Minibinder design against a Smr/MutS family protein

The target was a Smr/MutS family protein from Bacteria candidate phyla, possibly a single domain of it.

Target sequence: MSRLKLDLHPIFNQGKSISQELGHVINEAIEKKIKLVEIIPGKGSGQLRRKVIKFLDQPHIKSKYHRIEIDEKNHGRIFVHFKF

Starting binder: SEKEMRKILKIMYKHMKKNPGKTKKETNEIIAYFVSMKIERGLLKLSKHIPPERYSKLMNIYFAFADTLDAKAEGKKTEKKAKKVLKMIEDLL

Computed backbone of the complex, before any changes:
């Protein structure tokens, strides 16, 4: 089963909008009926991971996915699961 | 469950009440990373087991807590932020 992957480290370093990129990958998953999005927040104090969680907790975003999980073993990767 | 929510709140409360001497920036970065991840994982597990209004308040507390941890990791003053988090926890209980 295919998945989408979004690595936030290059996006953050380039000064691009994290919120726009997160919105784009979620909408792409819905459009293509891809059940899994893997978000890689990178290292540091966890600021990007928290920005992702805050974005995903918004009601209009939360209604678009089934559940999320954090994989501690892979540097706090966030998996967004969809049901179609 | 109320028990799991209180466990999460105790972790945050402990870190906000802590008034250590000088702590290195690098140590505060490590604390922010691992403590926040532990809390985040606990919150995600709890989300379907408490009323949504309580979960929303708990998430707001967590975001204020995480902002305080980030400020500590950046070497900024955090006393006002920490007091706010403590009050939010007390108001929820």
């Amino acid at each position: 089963m295919s998945r989408l992957k979004l690595d936030l480290h290059p996006i953050f370093n380039q000064g691009k909008s994290i919120s726009q990129e997160l919105g784009h990958v979620i909408n792409e998953a819905i459009e293509k009926k891809i059940k899994l999005v893997e978000i890689i927040p990178g290292k540091g104090s966890g600021q990007l991971r928290r920005k992702v969680i805050k974005f995903l907790d918004q009601p209009h975003i939360k209604s678009k996915y089934h559940r999320i999980e954090i994989d501690e073993k892979n540097h706090g990767r966030i998996f967004v699961h969809f049901k179609f | 469950s109320e028990k799991e929510m209180r466990k999460i709140l105790k972790i945050m409360y402990k870190h906000m009440k802590k008034n250590p001497g000088k702590t290195k920036k690098e140590t505060n970065e490590i604390i922010a990373y691992f403590v926040s991840m532990k809390i985040e994982r606990g919150l995600l597990k709890l989300s379907k087991h408490i009323p949504p209004e309580r979960y929303s308040k708990l998430m707001n507390i967590y975001f204020a807590f995480a902002d305080t941890l980030d400020a500590k990791a950046e070497g900024k003053k955090t006393e006002k932020k920490a007091k706010k988090v403590l009050k939010m926890i007390e108001d929820l209980l």

All structures and effects on binding described here were predicted by a model, and none was measured in an experiment.

Step 1. The starting binder, as the first reference, received Glu29 to Pro, Ala32 to Gly, Glu40 to Ala and Leu44 to Phe. Glu29 and Ala32 had adjoined target Ser45, Glu40 had formed a salt bridge with target Arg49, and Leu44 had rested against target Ile68 and Ile70. The calculation strongly disfavored the variant and found no reliable binding mode. Proline and glycine may have destabilized helix 2, compounding the lost charge pair.

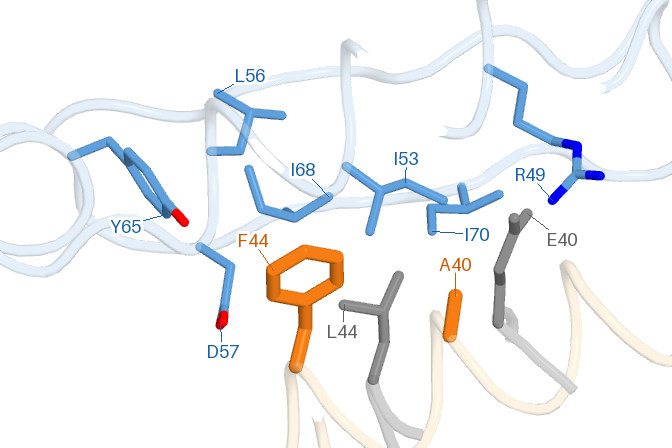
Leu44 to Phe and Glu40 to Ala near target Arg49, Ile68 and Ile70, with old side chains gray, new ones orange and target residues blue. Each close-up shows one of several predicted models, with close polar atoms joined by dashes; the text follows the consensus of the predictions, so the two can differ.

Step 2. The binder substitutions were Met37 to Val, Glu40 to Asp, Ala66 to Gln and Glu74 to Asn. The old residues had touched target Ile70, Arg49, Arg50 and Gln47, respectively. The variant ranked far lower and could not be placed with confidence. Shorter side chains perhaps fell short of their partners.

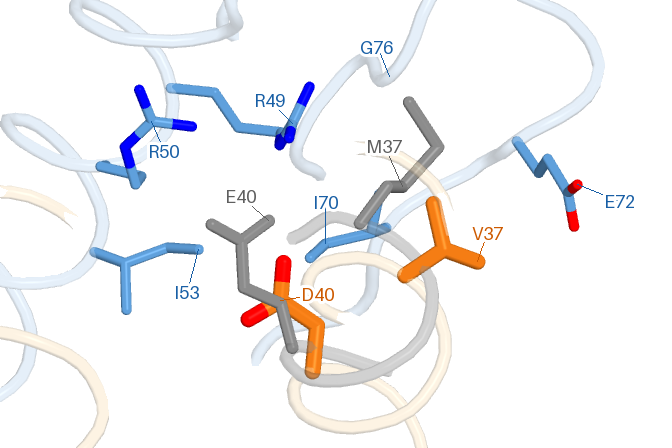
Glu40 to Asp and Met37 to Val, overlaid on the earlier pose near target Arg49 and Ile70.

Step 3. This step combined Ser36 to His, Lys48 to Glu, Asp70 to Phe and Glu74 to Arg. Ser36 and Asp70 had made polar contacts with target Arg50, Lys48 had grazed target His66, and Glu74 had hydrogen-bonded to target Gln47. It underperformed badly in silico, giving no dependable complex. Removing acids near target Arg50 plausibly spoiled the charge match.

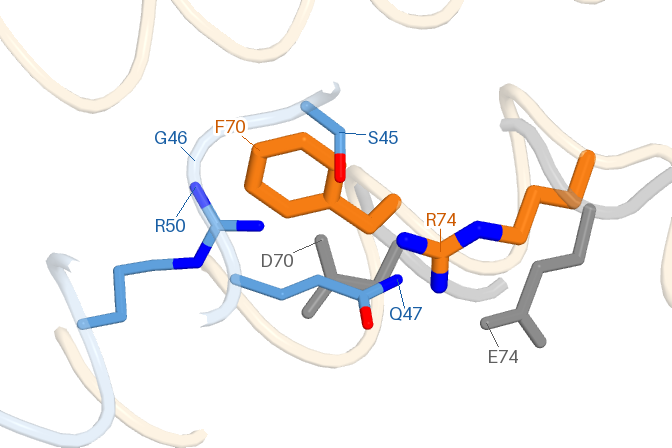
Asp70 to Phe and Glu74 to Arg, overlaid on the earlier pose near target Gln47 and Arg50.

Step 4. The binder received Met37 to Val, Glu40 to Gln, Arg41 to Ala and Ala71 to Glu. Met37 and Arg41 had engaged target Ile70 and Glu72, Glu40 had paired with target Arg49, and Ala71 had no consistent partner. The set was strongly disfavored, and its placement was uncertain. Helix 3 may have lost its hold around target Ile70.

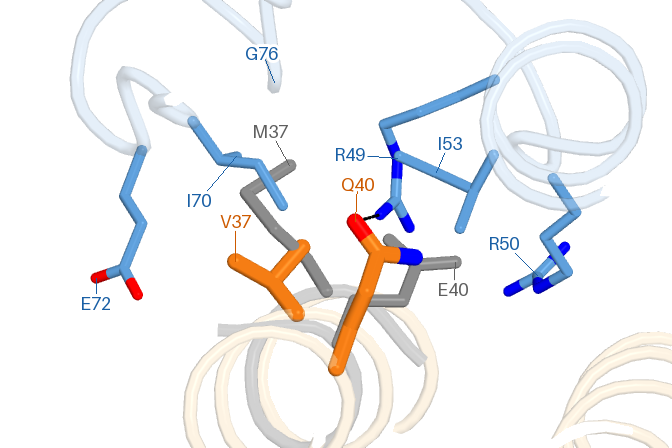
Glu40 to Gln and Met37 to Val near target Arg49, Ile70 and Glu72.

Step 5. Glu29 to Lys, Glu40 to Asp, Leu44 to Ala and Phe63 to Met replaced binder residues that had touched target Ser45, Arg49, Ile68 and Ile53, respectively. The design ranked far lower, with no convincing binding mode. Poorer coverage of the target's isoleucines was one possible cause.

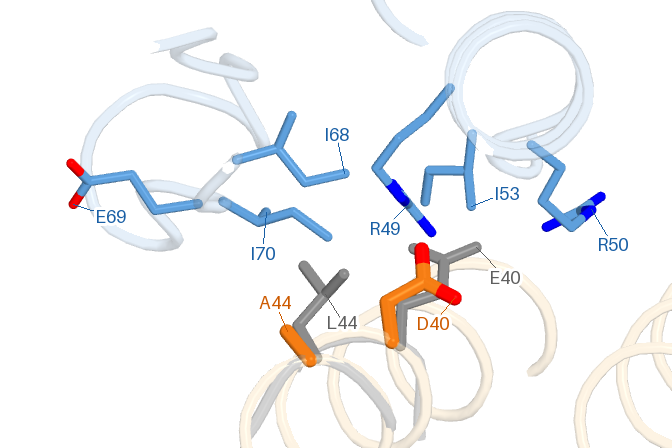
Glu40 to Asp and Leu44 to Ala, overlaid on the earlier pose near target Arg49 and Ile68.

Step 6. Val35 to Asp was paired with Glu40 to Gln. Val35 had no persistent target contact, while Glu40 had bridged to target Arg49 and leaned on target Ile53. The pair far outperformed the start in silico and became the reference. In a shifted pose, Asp35 formed a salt bridge with target Arg50 and a backbone hydrogen bond to target Arg49. Gln40 hydrogen-bonded to target Arg49 and the backbone of target Gly46. Binder Leu44, Phe63 and Asp67 gained contacts with target Ile53, Asp57 and Arg50, respectively, while binder Tyr33 lost its hydrogen bonds to target Ser45 and Arg49. The relocated acid probably suited target Arg50, and an amide, unlike a carboxylate, can donate a hydrogen bond to a backbone carbonyl. Neither substitution was tested alone.

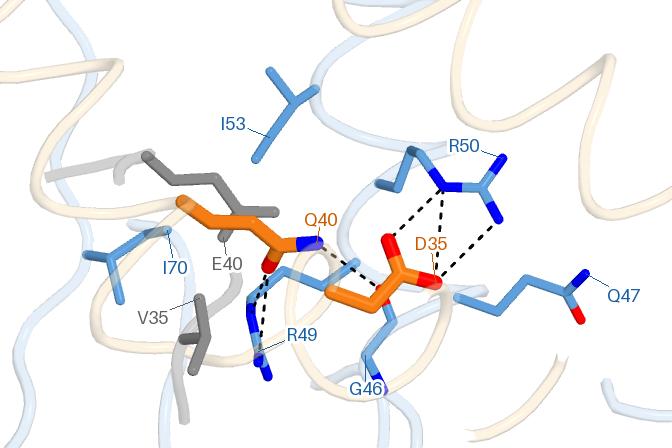
Glu40 to Gln and Val35 to Asp near target Gly46, Arg49 and Arg50.

Step 7. The binder substitutions were Lys22 to Leu, Glu53 to Asp, Tyr55 to His and Asp67 to Glu. Only Asp67 had steadily engaged the target, through salt bridges to its Arg50 and Lys54. The calculation favored the variant, and all four substitutions entered the reference. Glu67 kept only the bridge to target Lys54, and the other three still had no regular partner. The longer acid may have reached that lysine more comfortably, but the contacts did not explain the gain.

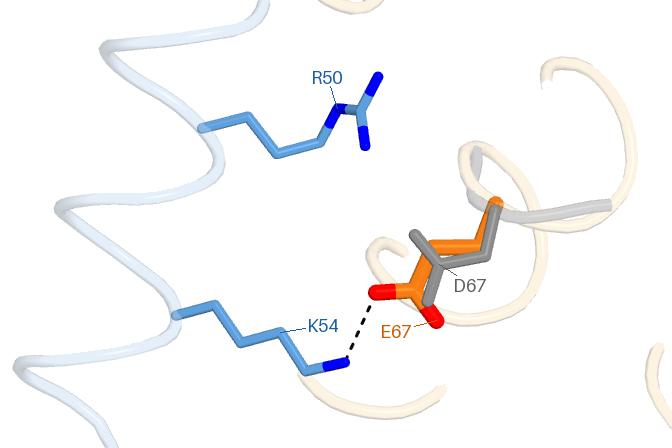
Asp67 to Glu near target Arg50 and Lys54.

Step 8. Arg41 to Lys accompanied Asp70 to His. Binder Arg41 had bonded to the backbone of target Ile70 and paired with target Glu72, while binder Asp70 had engaged target Gln47 and Arg50. The variant ranked far lower and lacked a reliable pose. Lysine kept the charge but probably not arginine's hydrogen-bonding geometry, and histidine removed an acid; either could have been responsible.

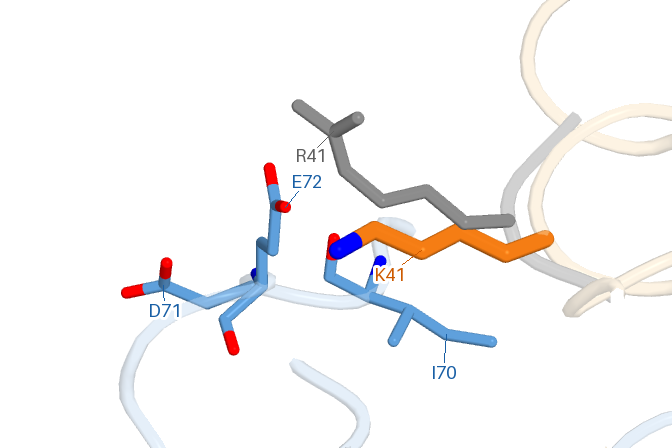
Arg41 to Lys, overlaid on the earlier pose near target Ile70 and Glu72.

Step 9. The binder received Leu44 to Phe, Ala66 to Asp, Glu67 to Asp and Asp70 to Gly. Leu44 had nestled among target Ile53, Ile68 and Ile70, Ala66 and Asp70 had met target Arg50, and Glu67 had paired with target Lys54. The calculation heavily disfavored the set, leaving the complex unresolved. Crowding by phenylalanine or loosening of helix 4 by glycine could have contributed.

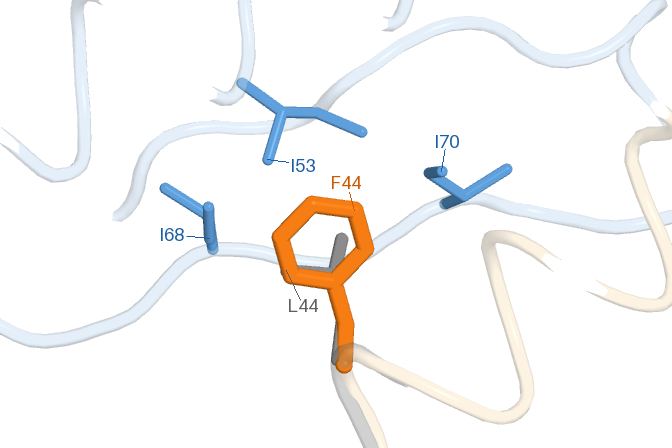
Leu44 to Phe, overlaid on the earlier pose near target Ile53, Ile68 and Ile70.

Step 10. This step combined Asp35 to Leu, Met37 to Val, Arg41 to Lys and Leu44 to Gln. Asp35 had paired with target Arg50, and the others had all touched target Ile70. It underperformed severely in silico, without a trustworthy placement. A nonpolar group facing arginine and a polar one facing isoleucines likely mismatched both surfaces.

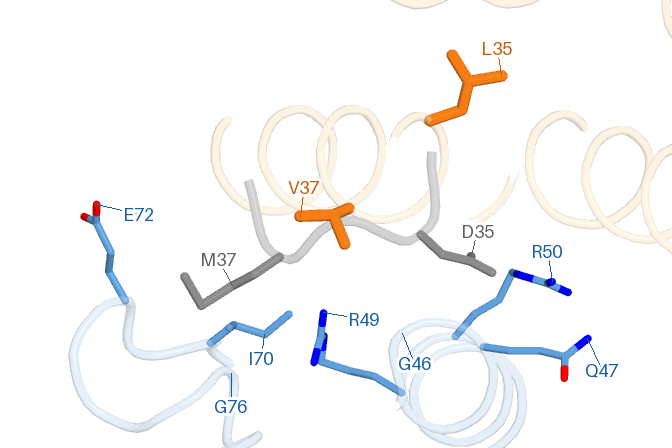
Met37 to Val and Asp35 to Leu, overlaid on the earlier pose near target Arg50 and Ile70.

Step 11. Tyr62 to Arg and Asp70 to Gly replaced two binder residues that had contacted target Arg50, through packing and a salt bridge, respectively. The variant ranked far lower. It adopted a different pose, in which binder Arg62 paired with target Asp57 but lay near the like-charged target Lys62, and binder Gly70 had no lasting contact. Losing an acid and adding a base may have pushed helix 4 away from target Arg50.

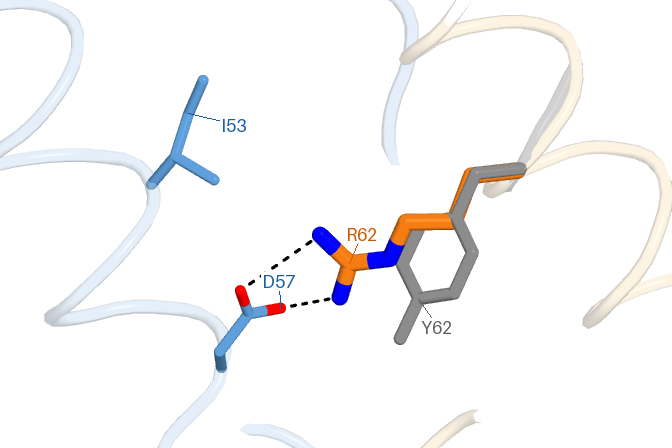
Tyr62 to Arg near target Ile53 and Asp57, with the old binder overlaid on the new pose.

Step 12. Ser36 to Arg came with Met37 to Gln. Ser36 had brushed target Arg49, and Met37 had lain against target Ile70, Glu72 and Gly76. The pair was strongly disfavored, and no clear binding mode emerged. Repulsion from the target's arginines and poorer nonpolar packing were both plausible.

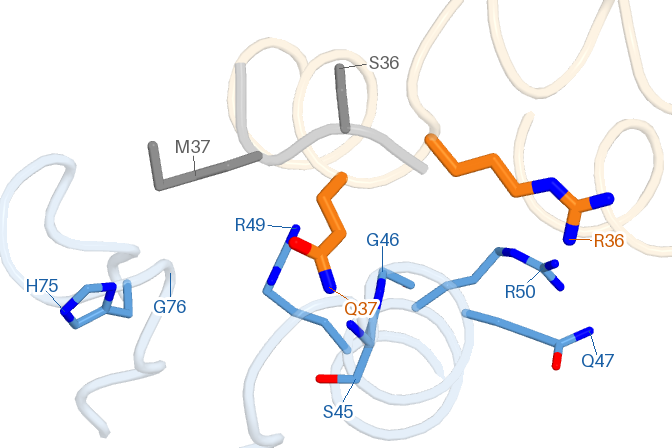
Met37 to Gln and Ser36 to Arg, overlaid on the earlier pose near target Arg49 and Gly76.

Step 13. The binder substitutions were Ser36 to Gln, Leu44 to Ala, Asn60 to Ser and Phe63 to Asp. Ser36 and Asn60 had grazed target Arg49 and Asp57, respectively, while Leu44 and Phe63 had both covered target Ile53. The design ranked far lower and was not reliably positioned, probably because much of its hydrophobic contact surface was gone.

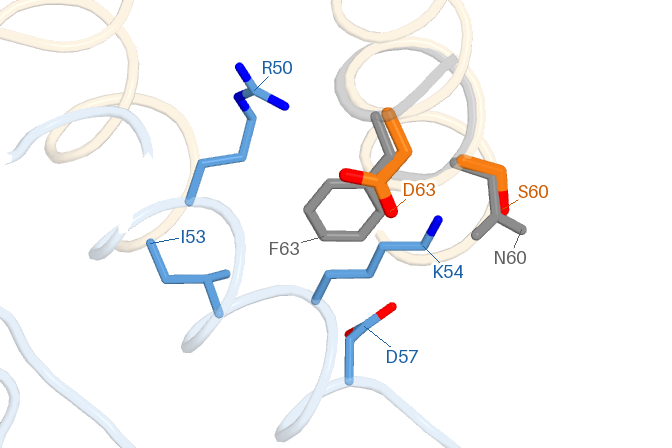
Phe63 to Asp and Asn60 to Ser, overlaid on the earlier pose near target Ile53 and Asp57.

Step 14. The binder received Asp35 to His, Ser36 to Asp, Gln40 to Trp and Met59 to Tyr. Asp35 and Gln40 had engaged target Gly46 and Arg49, while Ser36 had skimmed target Arg49, and Met59 target Ile53 and Asp57. The variant greatly underperformed in silico, with no credible pose. Tryptophan may have been too bulky, and histidine gave up the negative charge facing target Arg50.

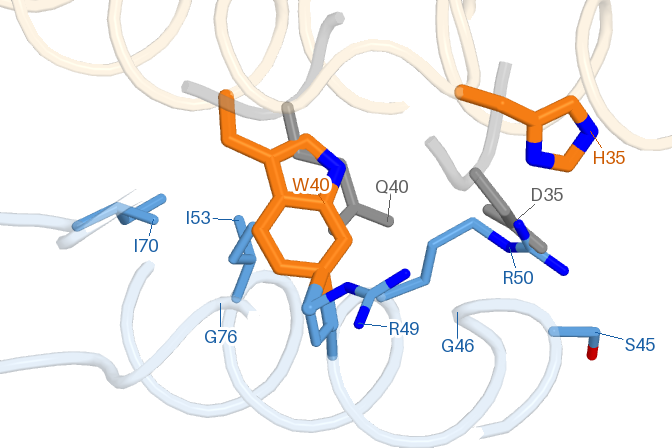
Gln40 to Trp and Asp35 to His near target Gly46, Arg49 and Arg50.

Step 15. Asp35 to Asn and Glu67 to Tyr replaced the binder acids paired with target Arg50 and Lys54, respectively. The variant ranked lower. Both salt bridges became hydrogen bonds, Tyr67 lay against both target residues, and binder Asp70 lost its bond to target Gln47. This suggested that charge mattered at one or both positions, beyond hydrogen bonding alone.

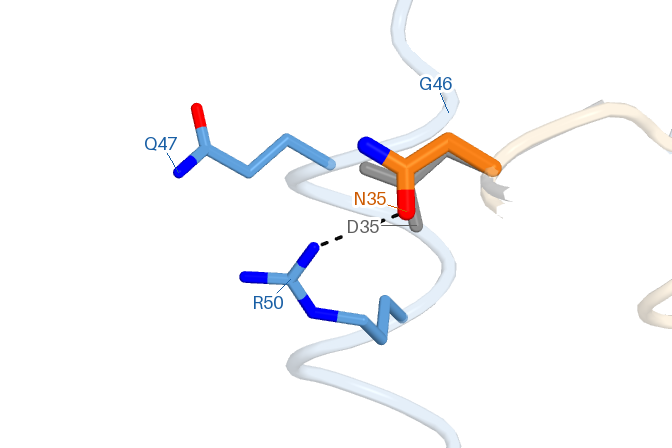
Asp35 to Asn near target Gly46, Gln47 and Arg50.

Step 16. Met37 to Val was paired with Lys38 to Glu. Met37 had touched target Ile70, Glu72 and Gly76, whereas Lys38 had no steady partner. The variant ranked about level with the reference, which was kept. Val37 reached only target Gly76, and Glu38 made no stable contact. Unless Glu38 compensated, methionine's extra packing appeared dispensable, so the loss in step 10 probably involved the other substitutions.

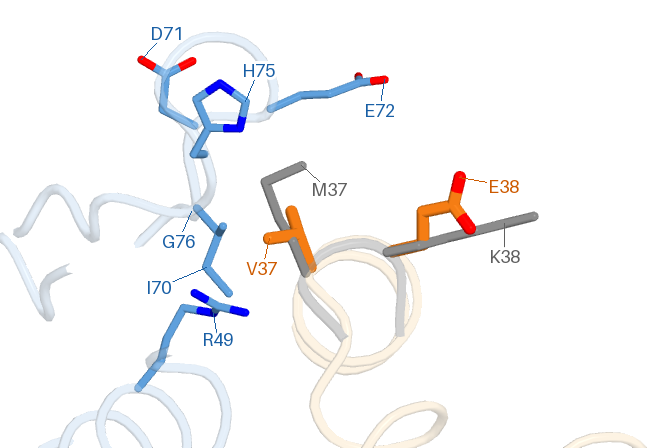
Met37 to Val and Lys38 to Glu near target Ile70, Glu72 and Gly76.

Step 17. Asp35 to Glu accompanied Phe63 to Met. Asp35 had sat against target Gly46 and Arg50, and Phe63 had spanned target Arg50, Ile53, Lys54 and Asp57. The calculation strongly disfavored the pair and settled on no reliable complex. Since charge and hydrophobic character were retained, the acid's length or the ring's shape likely mattered.

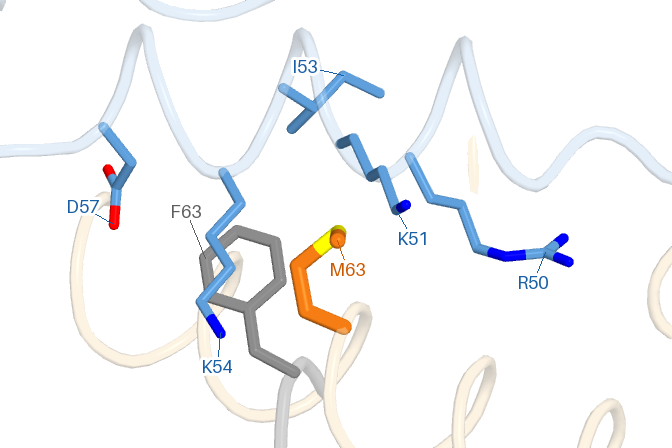
Phe63 to Met near target Arg50, Ile53, Lys54 and Asp57.

Step 18. Gln40 to Phe and Arg41 to Gln replaced binder residues that had hydrogen-bonded to the target backbone at Gly46 and Ile70, respectively. The variant ranked far lower, with an uncertain pose. Phenylalanine could not supply the amide's bonds, nor glutamine the salt bridge to target Glu72, which may have explained the drop.

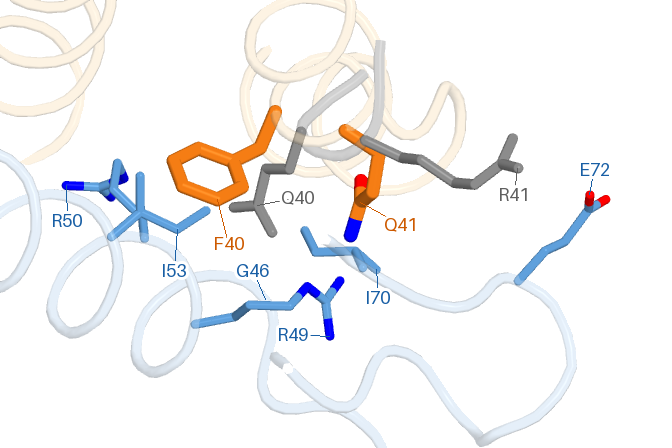
Gln40 to Phe and Arg41 to Gln, overlaid on the earlier pose near target Gly46, Ile70 and Glu72.

The best design was the reference from step 7, carrying Lys22 to Leu, Val35 to Asp, Glu40 to Gln, Glu53 to Asp, Tyr55 to His and Asp67 to Glu. It ranked far higher than the start, and its interface was predicted with confidence.

Final binder: SEKEMRKILKIMYKHMKKNPGLTKKETNEIIAYFDSMKIQRGLLKLSKHIPPDRHSKLMNIYFAFAETLDAKAEGKKTEKKAKKVLKMIEDLL

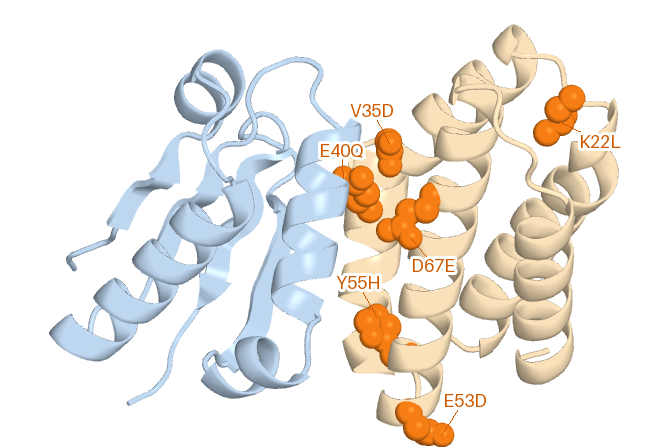
The final complex, with the target pale blue, the binder pale orange and side chains that differ from the start as orange spheres.

The predictions favored a binder that met the target's basic helix with acids: Asp35 and Asp70 at target Arg50, and Glu67 at target Lys54. They also favored hydrogen-bond donors aimed at the target backbone, with Gln40 reaching target Gly46 and Arg41 reaching target Ile70 while pairing with target Glu72. A medium aliphatic residue at binder position 44 and an aromatic ring at 63 covered the target's isoleucines, and binder Tyr62 and Ala66 rested on target Arg50. Binder position 37 appeared to accept methionine or valine.

The predictions disfavored variants that neutralized the interface acids, added positive charge near the target's arginines, placed an aromatic residue at binder position 40, or changed the size or polarity of binder Leu44 and Phe63. Because substitutions always came in groups, these preferences for individual positions remained inferences.